Client: An arginine juts from a strand of my target, an immunoglobulin I-set domain-containing protein from Testudinoidea, with lysines nearby and a hydrophobic patch alongside.

The target sequence: NSFSCIVLPLFEGSANKIDTEYGIRNGSVFLNITGFKEEKQQEVIWLKNSSRLAKGKGSDVKYYKAGKKYELFPNGTLKINRLVEEDSGNYKVTVYNVTGQLQVEENFILSVQGESPSMSLQP

My starting antibody Fv: VH: EVQLVESGGGVVQPGRSLRLSCAASGFTFSNYDMHWVRQAPGRGLEWVAVISYFGGSTHYVDSVKGRFTISRDNSKNTLYLQMNSLRAEDTAVYFCASDLSADDDAIAYWGQGTLVTVSS VL: DIQMTQSPSSLSASVGDRVTITCRASQSIFDFLNWYQQKPGKAPNLLIFAATRLQSGVPSRFSGSGSGTEFTLTISSLQPEDFAAYYCLQDLLEPYTFGQGTRLEIK

Modelled complex:
Amino acid sequence: NSFSCIVLPLFEGSANKIDTEYGIRNGSVFLNITGFKEEKQQEVIWLKNSSRLAKGKGSDVKYYKAGKKYELFPNGTLKINRLVEEDSGNYKVTVYNVTGQLQVEENFILSVQGESPSMSLQP
Amino acid sequence: EVQLVESGGGVVQPGRSLRLSCAASGFTFSNYDMHWVRQAPGRGLEWVAVISYFGGSTHYVDSVKGRFTISRDNSKNTLYLQMNSLRAEDTAVYFCASDLSADDDAIAYWGQGTLVTVSS
Amino acid sequence: DIQMTQSPSSLSASVGDRVTITCRASQSIFDFLNWYQQKPGKAPNLLIFAATRLQSGVPSRFSGSGSGTEFTLTISSLQPEDFAAYYCLQDLLEPYTFGQGTRLEIK
């Protein structure tokens, strides 16, 4: 059980970039921006596989996918609800300042699994 | 039926002011960002300004900053553009537009425009 | 600001021709690209949004392709009613910017 547990990341695909995130079917996941400094009039853009998901500007958020699948927070965090295997893929966030300069660009590889890896994740 | 009807255009001298209005109907006005787009005679389209659905966030093209003010009154389903210190290059048909799309907020609905002519 | 460069500025074509119009962005705009048609004296009409998605009610002979910085509007078989001006618009960052337009004339 916990005695011999080794926590290893599970990879479903190749990452071009920074973080691999894992999610459990029917659960939720948060994709957090590590370099975010909140400033007025920033524009935050989230994409999945190069296709637009949401755009935030302060408290204004536009969602490009129906069904309340996504929730975009003022700090740029994207929450993905009711996970299914089709939610697996590459997610990208870009943040632009008021003059249109790119401030943050981060990539996430989301791998949605049918069940939690046992052992260390089941206290 | 979605309708956007602009009004308030006319002929004015340089340095004067005009206020444009856009009356909206056929949709829940307070759910959507609203835009002004203009087109000088014989020329292309130029995006001018946007105001967020709740009215708290605005943005303008550089050529009108400090002179134009976009505003909205959600209780009257009306969008406004206050144009001060008008210049000859502001001469255009001004369109009211909405990003009324349930799945993808692209600018999709347009009024027929109102002409503003700035000349001596 | 993001500059949108559209080409050609004008073209003439015959009914039945395949026509392409291109739009180039000065930086990546991912799929934040819309195409509009405008007939003389009328408001623009949305044809394509999100680079490739056909707006409801638009004939299937219109299609969009591209992502990033290069985009194409295609009319697969030109009809007489397609005589119009065509514009691309980036809606990634404010201020939104249009391409300068393409006049399509029927021979």

Consultant: That is Arg52. Target residues go unprefixed, while H: and L: mark the antibody's heavy and light chains, each numbered sequentially. Every structure and binding effect here is computed, not measured.

Client: The first step changes H: serine 52 to leucine, H: serine 57 to asparagine and L: glutamate 94 to phenylalanine. H:Ser52 hydrogen-bonds to Asp60, H:Ser57 grazes it, and L:Glu94 pairs with Lys57. Does affinity rise or fall?

Consultant: It is predicted to fall. H:Asn57 takes over bonding to Asp60, but the new hydrophobic side chains make little contact, probably a poor trade on this charged surface.

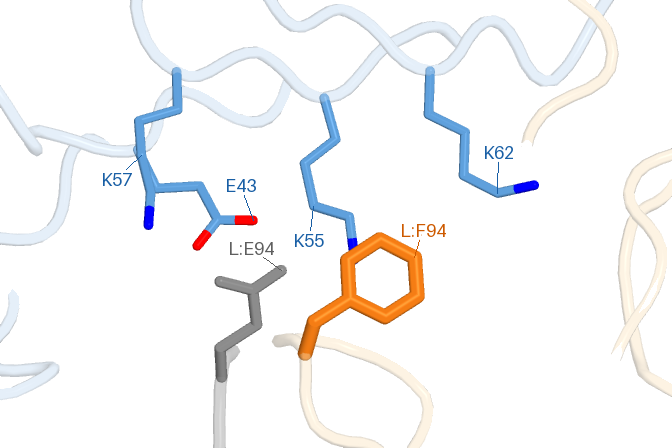
L: glutamate 94 to phenylalanine near Glu43, Lys55 and Lys57, with the old side chain gray, the new orange and the target blue. In every panel, a dashed line is a polar contact in that particular model; the description keeps to bonds found in a majority of the models.

Client: Good or bad: H: tyrosine 53 to phenylalanine, H: aspartate 104 to asparagine and L: phenylalanine 32 to methionine? H:Tyr53 skims Asp60, H:Asp104 pairs with Arg52, and L:Phe32 packs against Ile45, Arg52 and Tyr64.

Consultant: Bad, in the model. The pose shifts, H:Phe53 meets Lys62, and L:Met32 touches Leu47 and Arg52. Neutral H:Asn104 lets go of Arg52, a possible cost even though H:Asp105 steps in.

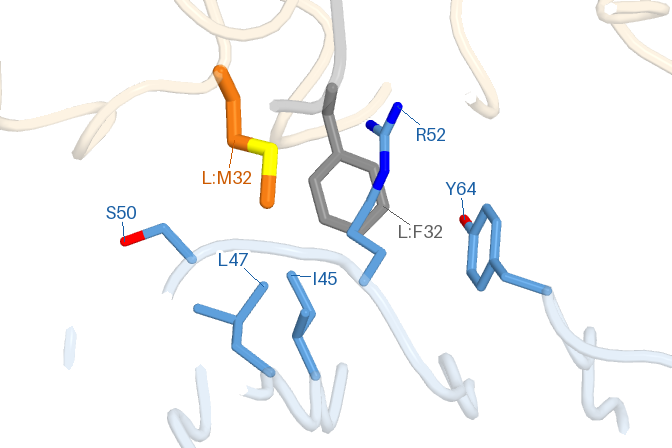
L: phenylalanine 32 to methionine, with Ile45, Leu47, Arg52 and Tyr64.

Client: Should H: glycine 56 to methionine, L: phenylalanine 30 to tyrosine and L: aspartate 31 to serine change binding? H:Gly56 has no partner, L:Phe30 rests on Leu47 and Lys92, and L:Asp31 on Arg52.

Consultant: Expect a change for the better, making this the working design. In a shifted pose, L:Tyr30 lies against Lys92 and Thr94 and hydrogen-bonds to Glu105, so its hydroxyl may help. L:Ser31 brushes Ser50, and H:Met56 stays clear.

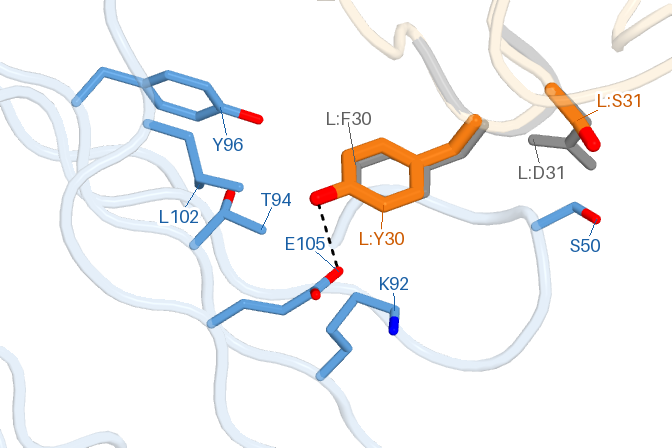
L: phenylalanine 30 to tyrosine and L: aspartate 31 to serine near Ser50 and Glu105, the old binder overlaid on the new pose.

Client: Would L: tyrosine 30 to isoleucine, L: phenylalanine 32 to leucine and L: glutamate 94 to isoleucine improve it? L:Tyr30 holds Glu105, L:Phe32 covers Leu47, Ser50 and Arg52, and L:Glu94 now pairs with Lys55.

Consultant: No, expect a decline. L:Ile30 keeps to Leu47, L:Leu32 to Arg52, and L:Ile94 touches nothing steadily. The lost polar bonds may contribute.

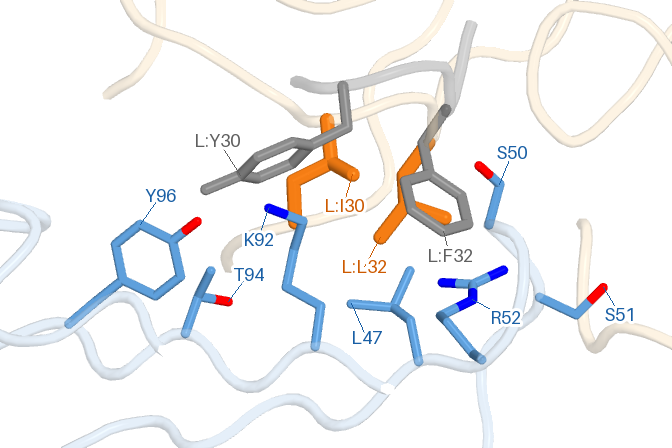
L: tyrosine 30 to isoleucine and L: phenylalanine 32 to leucine, with Leu47 and Arg52.

Client: Take L: tyrosine 30 to phenylalanine and L: leucine 92 to glycine, which touch Glu105 and Ile45 respectively. Is affinity gained or lost?

Consultant: Predicted affinity drops sharply, and no reliable pose emerges. Removing both a hydroxyl and the side chain covering Ile45 may leave too little grip.

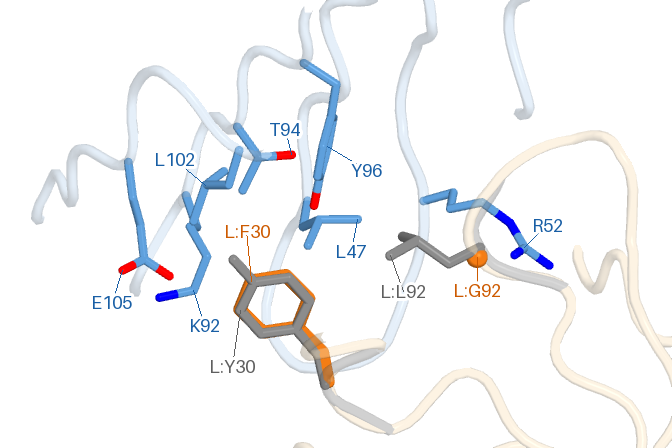
L: tyrosine 30 to phenylalanine and L: leucine 92 to glycine, overlaid on the earlier pose near Tyr96 and Glu105.

Client: Are H: aspartate 33 to glycine, L: tyrosine 30 to tryptophan and L: leucine 93 to methionine good or bad? The old residues meet Lys62, Glu105 and Tyr96, in that order.

Consultant: Very bad, by prediction, and the placement becomes uncertain. Glycine cannot pair with Lys62, which is one plausible cause.

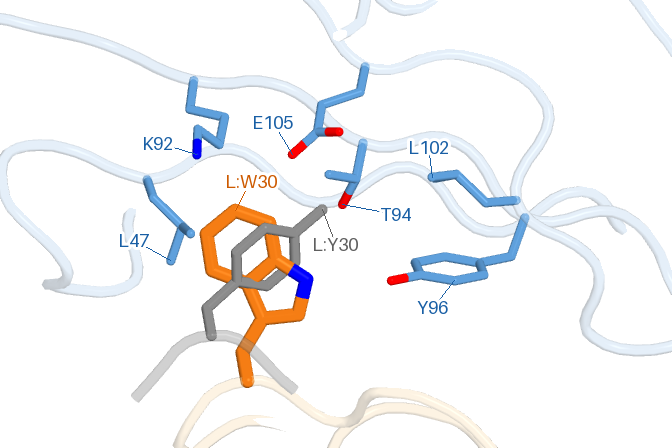
L: tyrosine 30 to tryptophan, with Lys92, Thr94 and Glu105.

Client: Does binding stay intact with H: aspartate 103 to glycine, L: tyrosine 30 to phenylalanine and L: leucine 93 to tyrosine? H:Asp103 is free, L:Tyr30 bonds to Glu105, and L:Leu93 leans on Tyr96.

Consultant: Modelled binding gets much worse, without a trustworthy pose. The hydroxyl at L:30 goes again, and a ring may fit poorly at L:93.

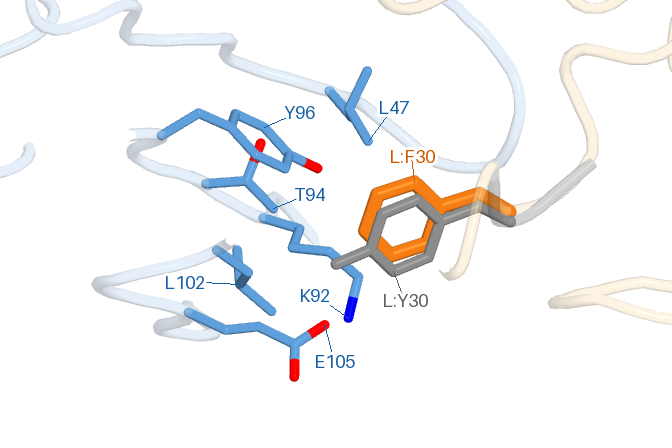
L: tyrosine 30 to phenylalanine, overlaid on the earlier pose near Lys92 and Glu105.

Client: Should we expect improvement from L: tyrosine 30 to leucine and L: phenylalanine 32 to methionine? The tyrosine spans Lys92, Thr94 and Glu105, the phenylalanine Leu47, Ser50 and Arg52.

Consultant: Yes, improvement is expected, and this becomes the working design. L:Leu30 settles on Leu47 and L:Met32 on Arg52, while H:Asp104 regains its salt bridge to Arg52. So the Glu105 bond is dispensable. The isoleucine variant packed similarly yet declined; keeping L:Glu94 or that regained bridge might explain the difference.

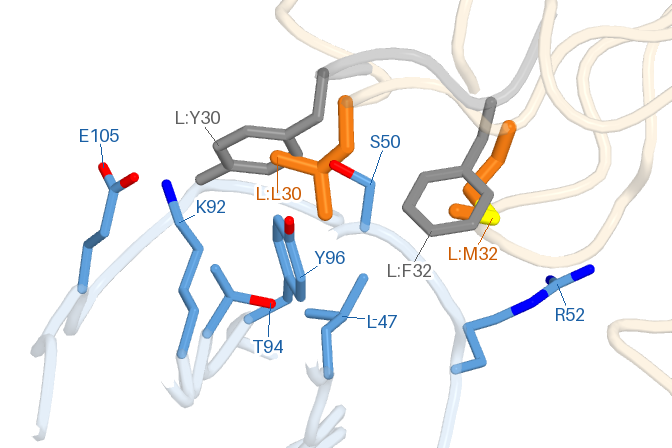
L: tyrosine 30 to leucine and L: phenylalanine 32 to methionine, with Leu47 and Arg52.

Client: What about L: aspartate 91 to asparagine, L: leucine 92 to isoleucine and L: tyrosine 96 to leucine? L:Asp91 pairs with Arg52, L:Leu92 covers Ile45 and the target's Tyr96, and L:Tyr96 grazes Lys55. Gain or loss?

Consultant: A large predicted loss, with no dependable pose. Altering a charge and two shapes together may unsettle this loop.

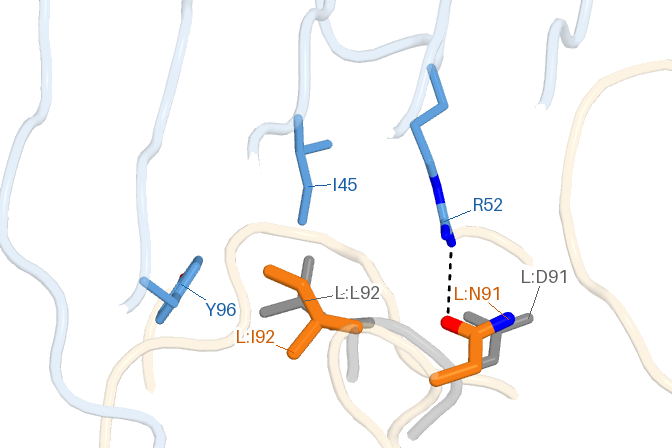
L: leucine 92 to isoleucine and L: aspartate 91 to asparagine, with Ile45, Arg52 and Tyr96.

Client: H:Asp33 pairs with Lys62, and L:Leu30 sits on Leu47. Good or bad: H: aspartate 33 to asparagine with L: leucine 30 to glycine?

Consultant: Very bad, as computed, and the model cannot place the antibody firmly. Losing both a salt bridge and hydrophobic packing is the likely reason.

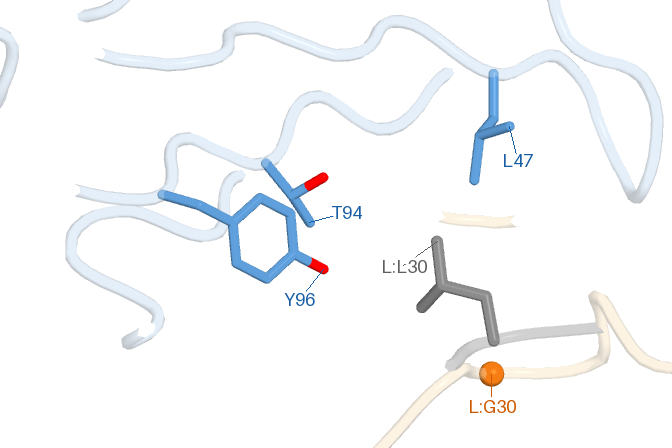
L: leucine 30 to glycine, with Leu47, Thr94 and Tyr96.

Client: Would H: aspartate 105 to serine and L: leucine 93 to valine leave binding intact? H:Asp105 engages Arg52, Lys62 and Tyr64, while L:Leu93 touches Glu43, Tyr96 and Gly100.

Consultant: Expect it to worsen greatly, with the pose in doubt. Serine lacks the charge for Lys62, and valine may fall short of leucine's partners.

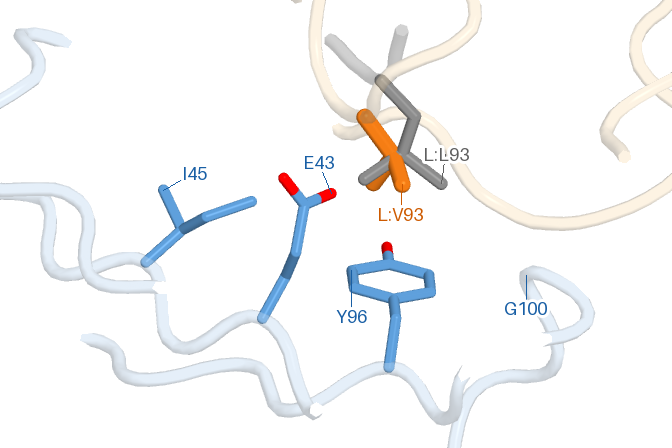
L: leucine 93 to valine, with Glu43, Tyr96 and Gly100.

Client: Would H: serine 57 to arginine, L: leucine 30 to phenylalanine and L: aspartate 91 to asparagine improve things? Their present partners are Asp60, faintly, then Leu47 and Arg52.

Consultant: No, expect no meaningful change, so the working design stays. H:Arg57 meets Asp60, and L:Phe30 adds Lys92 and Thr94. L:Asn91 keeps the backbone hydrogen bond to Arg52, and H:Asp105 now pairs with that arginine, perhaps offsetting the lost charge.

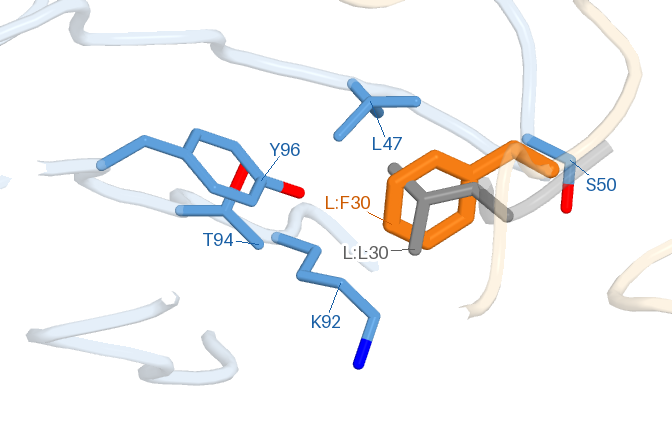
L: leucine 30 to phenylalanine, with Leu47, Lys92 and Thr94.

Client: Do H: aspartate 33 to leucine, H: tyrosine 53 to serine and L: leucine 92 to tryptophan gain or lose affinity? H:Asp33 holds Lys62, H:Tyr53 is free, and L:Leu92 touches Ile45 and Tyr96.

Consultant: They lose heavily in the prediction, leaving no convincing pose. Lys62 loses a partner, and tryptophan may crowd Ile45.

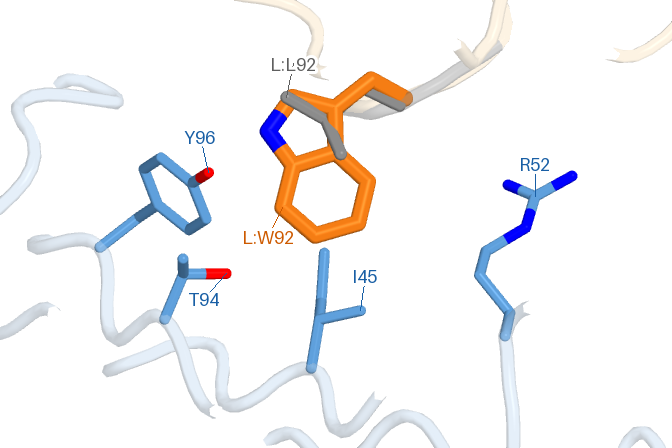
L: leucine 92 to tryptophan, overlaid on the earlier pose near Ile45 and Tyr96.

Client: Good or bad: H: tyrosine 53 to threonine, H: aspartate 104 to valine and L: aspartate 91 to tyrosine? H:Tyr53 has no partner, and both aspartates pair with Arg52.

Consultant: Very bad, the model says. L:Tyr91 lies against Arg52, but neither heavy-chain replacement makes steady contact. H:Asp105 pairs with the arginine, apparently too little to make up for two lost carboxylates.

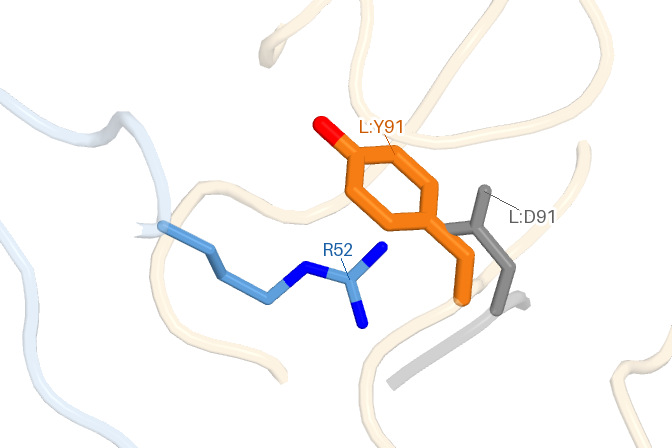
L: aspartate 91 to tyrosine, with Arg52.

Client: Should H: alanine 102 to threonine, L: leucine 30 to histidine and L: glutamate 94 to threonine change binding? H:Ala102 is free, L:Leu30 touches Leu47, and L:Glu94 pairs with Lys55 close to Glu43.

Consultant: Expect a change for the better, giving a new working design. L:His30 keeps Leu47 and hydrogen-bonds to Tyr96, while neither threonine makes steady contact. Removing the glutamate may ease repulsion from Glu43, with H:Asp105 taking over Lys55 and also pairing with Arg52.

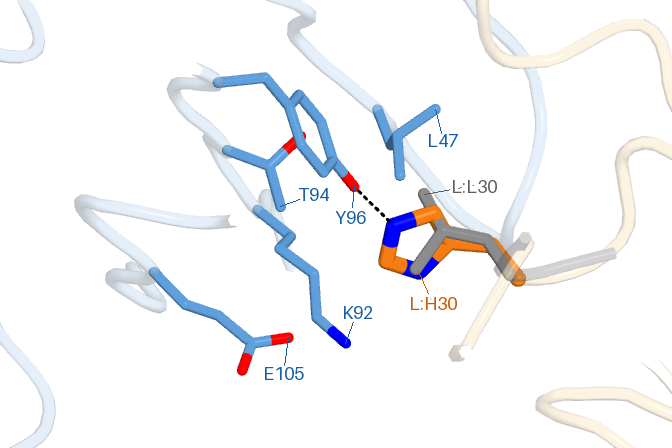
L: leucine 30 to histidine, with Leu47 and Tyr96.

Client: Would H: aspartate 33 to tyrosine, H: serine 57 to histidine and L: methionine 32 to tryptophan improve it? They currently contact Lys62, Asp60 and Arg52, respectively.

Consultant: No, expect a steep decline and an unresolved pose. The missing charge at Lys62 or extra bulk beside Arg52 could be responsible.

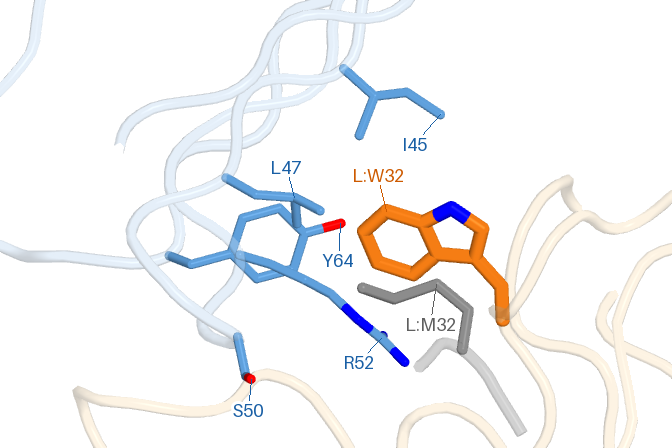
L: methionine 32 to tryptophan, with Leu47, Arg52 and Tyr64.

Client: H:Asp105 bridges Arg52, Lys55 and Lys62 and bonds to Tyr64, while L:Leu92 rests on Ile45. Do H: aspartate 105 to threonine and L: leucine 92 to phenylalanine gain or lose affinity?

Consultant: Predicted affinity falls a long way. L:Phe92 touches Ile45 and Tyr96, but H:Thr105 only skims Arg52, and L:His30 loses its hydrogen bond. Dismantling that charged network probably outweighs any extra packing.

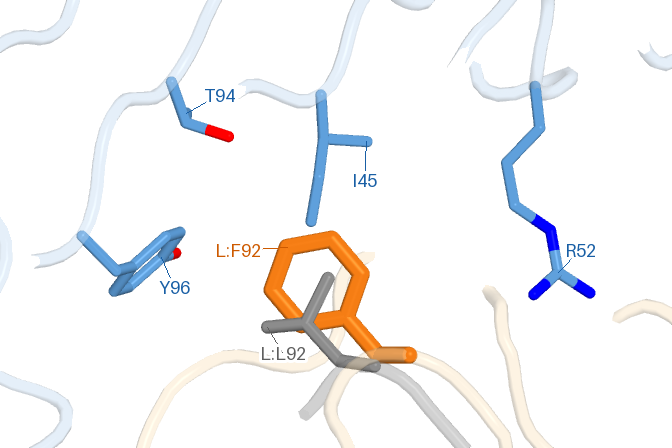
L: leucine 92 to phenylalanine, with Ile45 and Tyr96.

Client: Which design comes out best?

Consultant: The working design containing L:His30, which is predicted to bind far better than the start, with a confidently modelled interface. It also carries H:Met56, H:Thr102, L:Ser31, L:Met32 and L:Thr94.

Its sequence: VH: EVQLVESGGGVVQPGRSLRLSCAASGFTFSNYDMHWVRQAPGRGLEWVAVISYFGMSTHYVDSVKGRFTISRDNSKNTLYLQMNSLRAEDTAVYFCASDLSTDDDAIAYWGQGTLVTVSS VL: DIQMTQSPSSLSASVGDRVTITCRASQSIHSMLNWYQQKPGKAPNLLIFAATRLQSGVPSRFSGSGSGTEFTLTISSLQPEDFAAYYCLQDLLTPYTFGQGTRLEIK

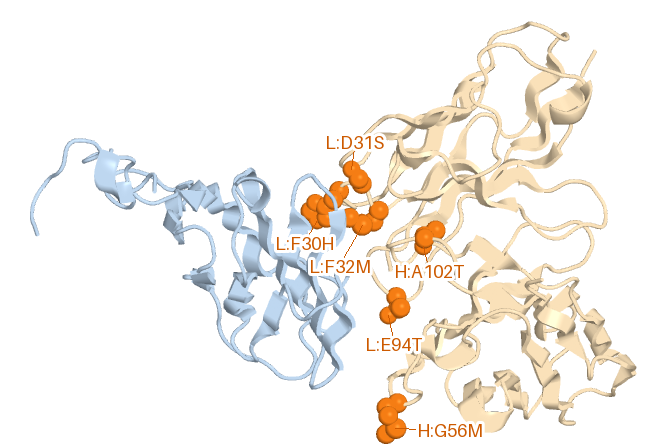
The final complex, with the target pale blue, the binder pale orange and side chains differing from the start as orange spheres.

Client: So what does this target want?

Consultant: The predictions favor carboxylates facing its basic residues: H:Asp33 and H:Asp99 at Lys62, H:Asp104 and L:Asp91 at Arg52, and H:Asp105 bridging both of those and Lys55. Alongside, they favor leucines at L:92 and L:93 over Ile45 and Tyr96, flexible methionine at L:32 against Arg52, and a side chain at L:30 that packs and hydrogen-bonds, as histidine does. Threonine serves at L:94, near Glu43.

Mutations always came in groups, so individual credit is uncertain. Still, the predictions argue against stripping two acids from Arg52, and against replacing H:Asp33, H:Asp105, L:Leu92 or L:Leu93, since every variant that did so fared far worse.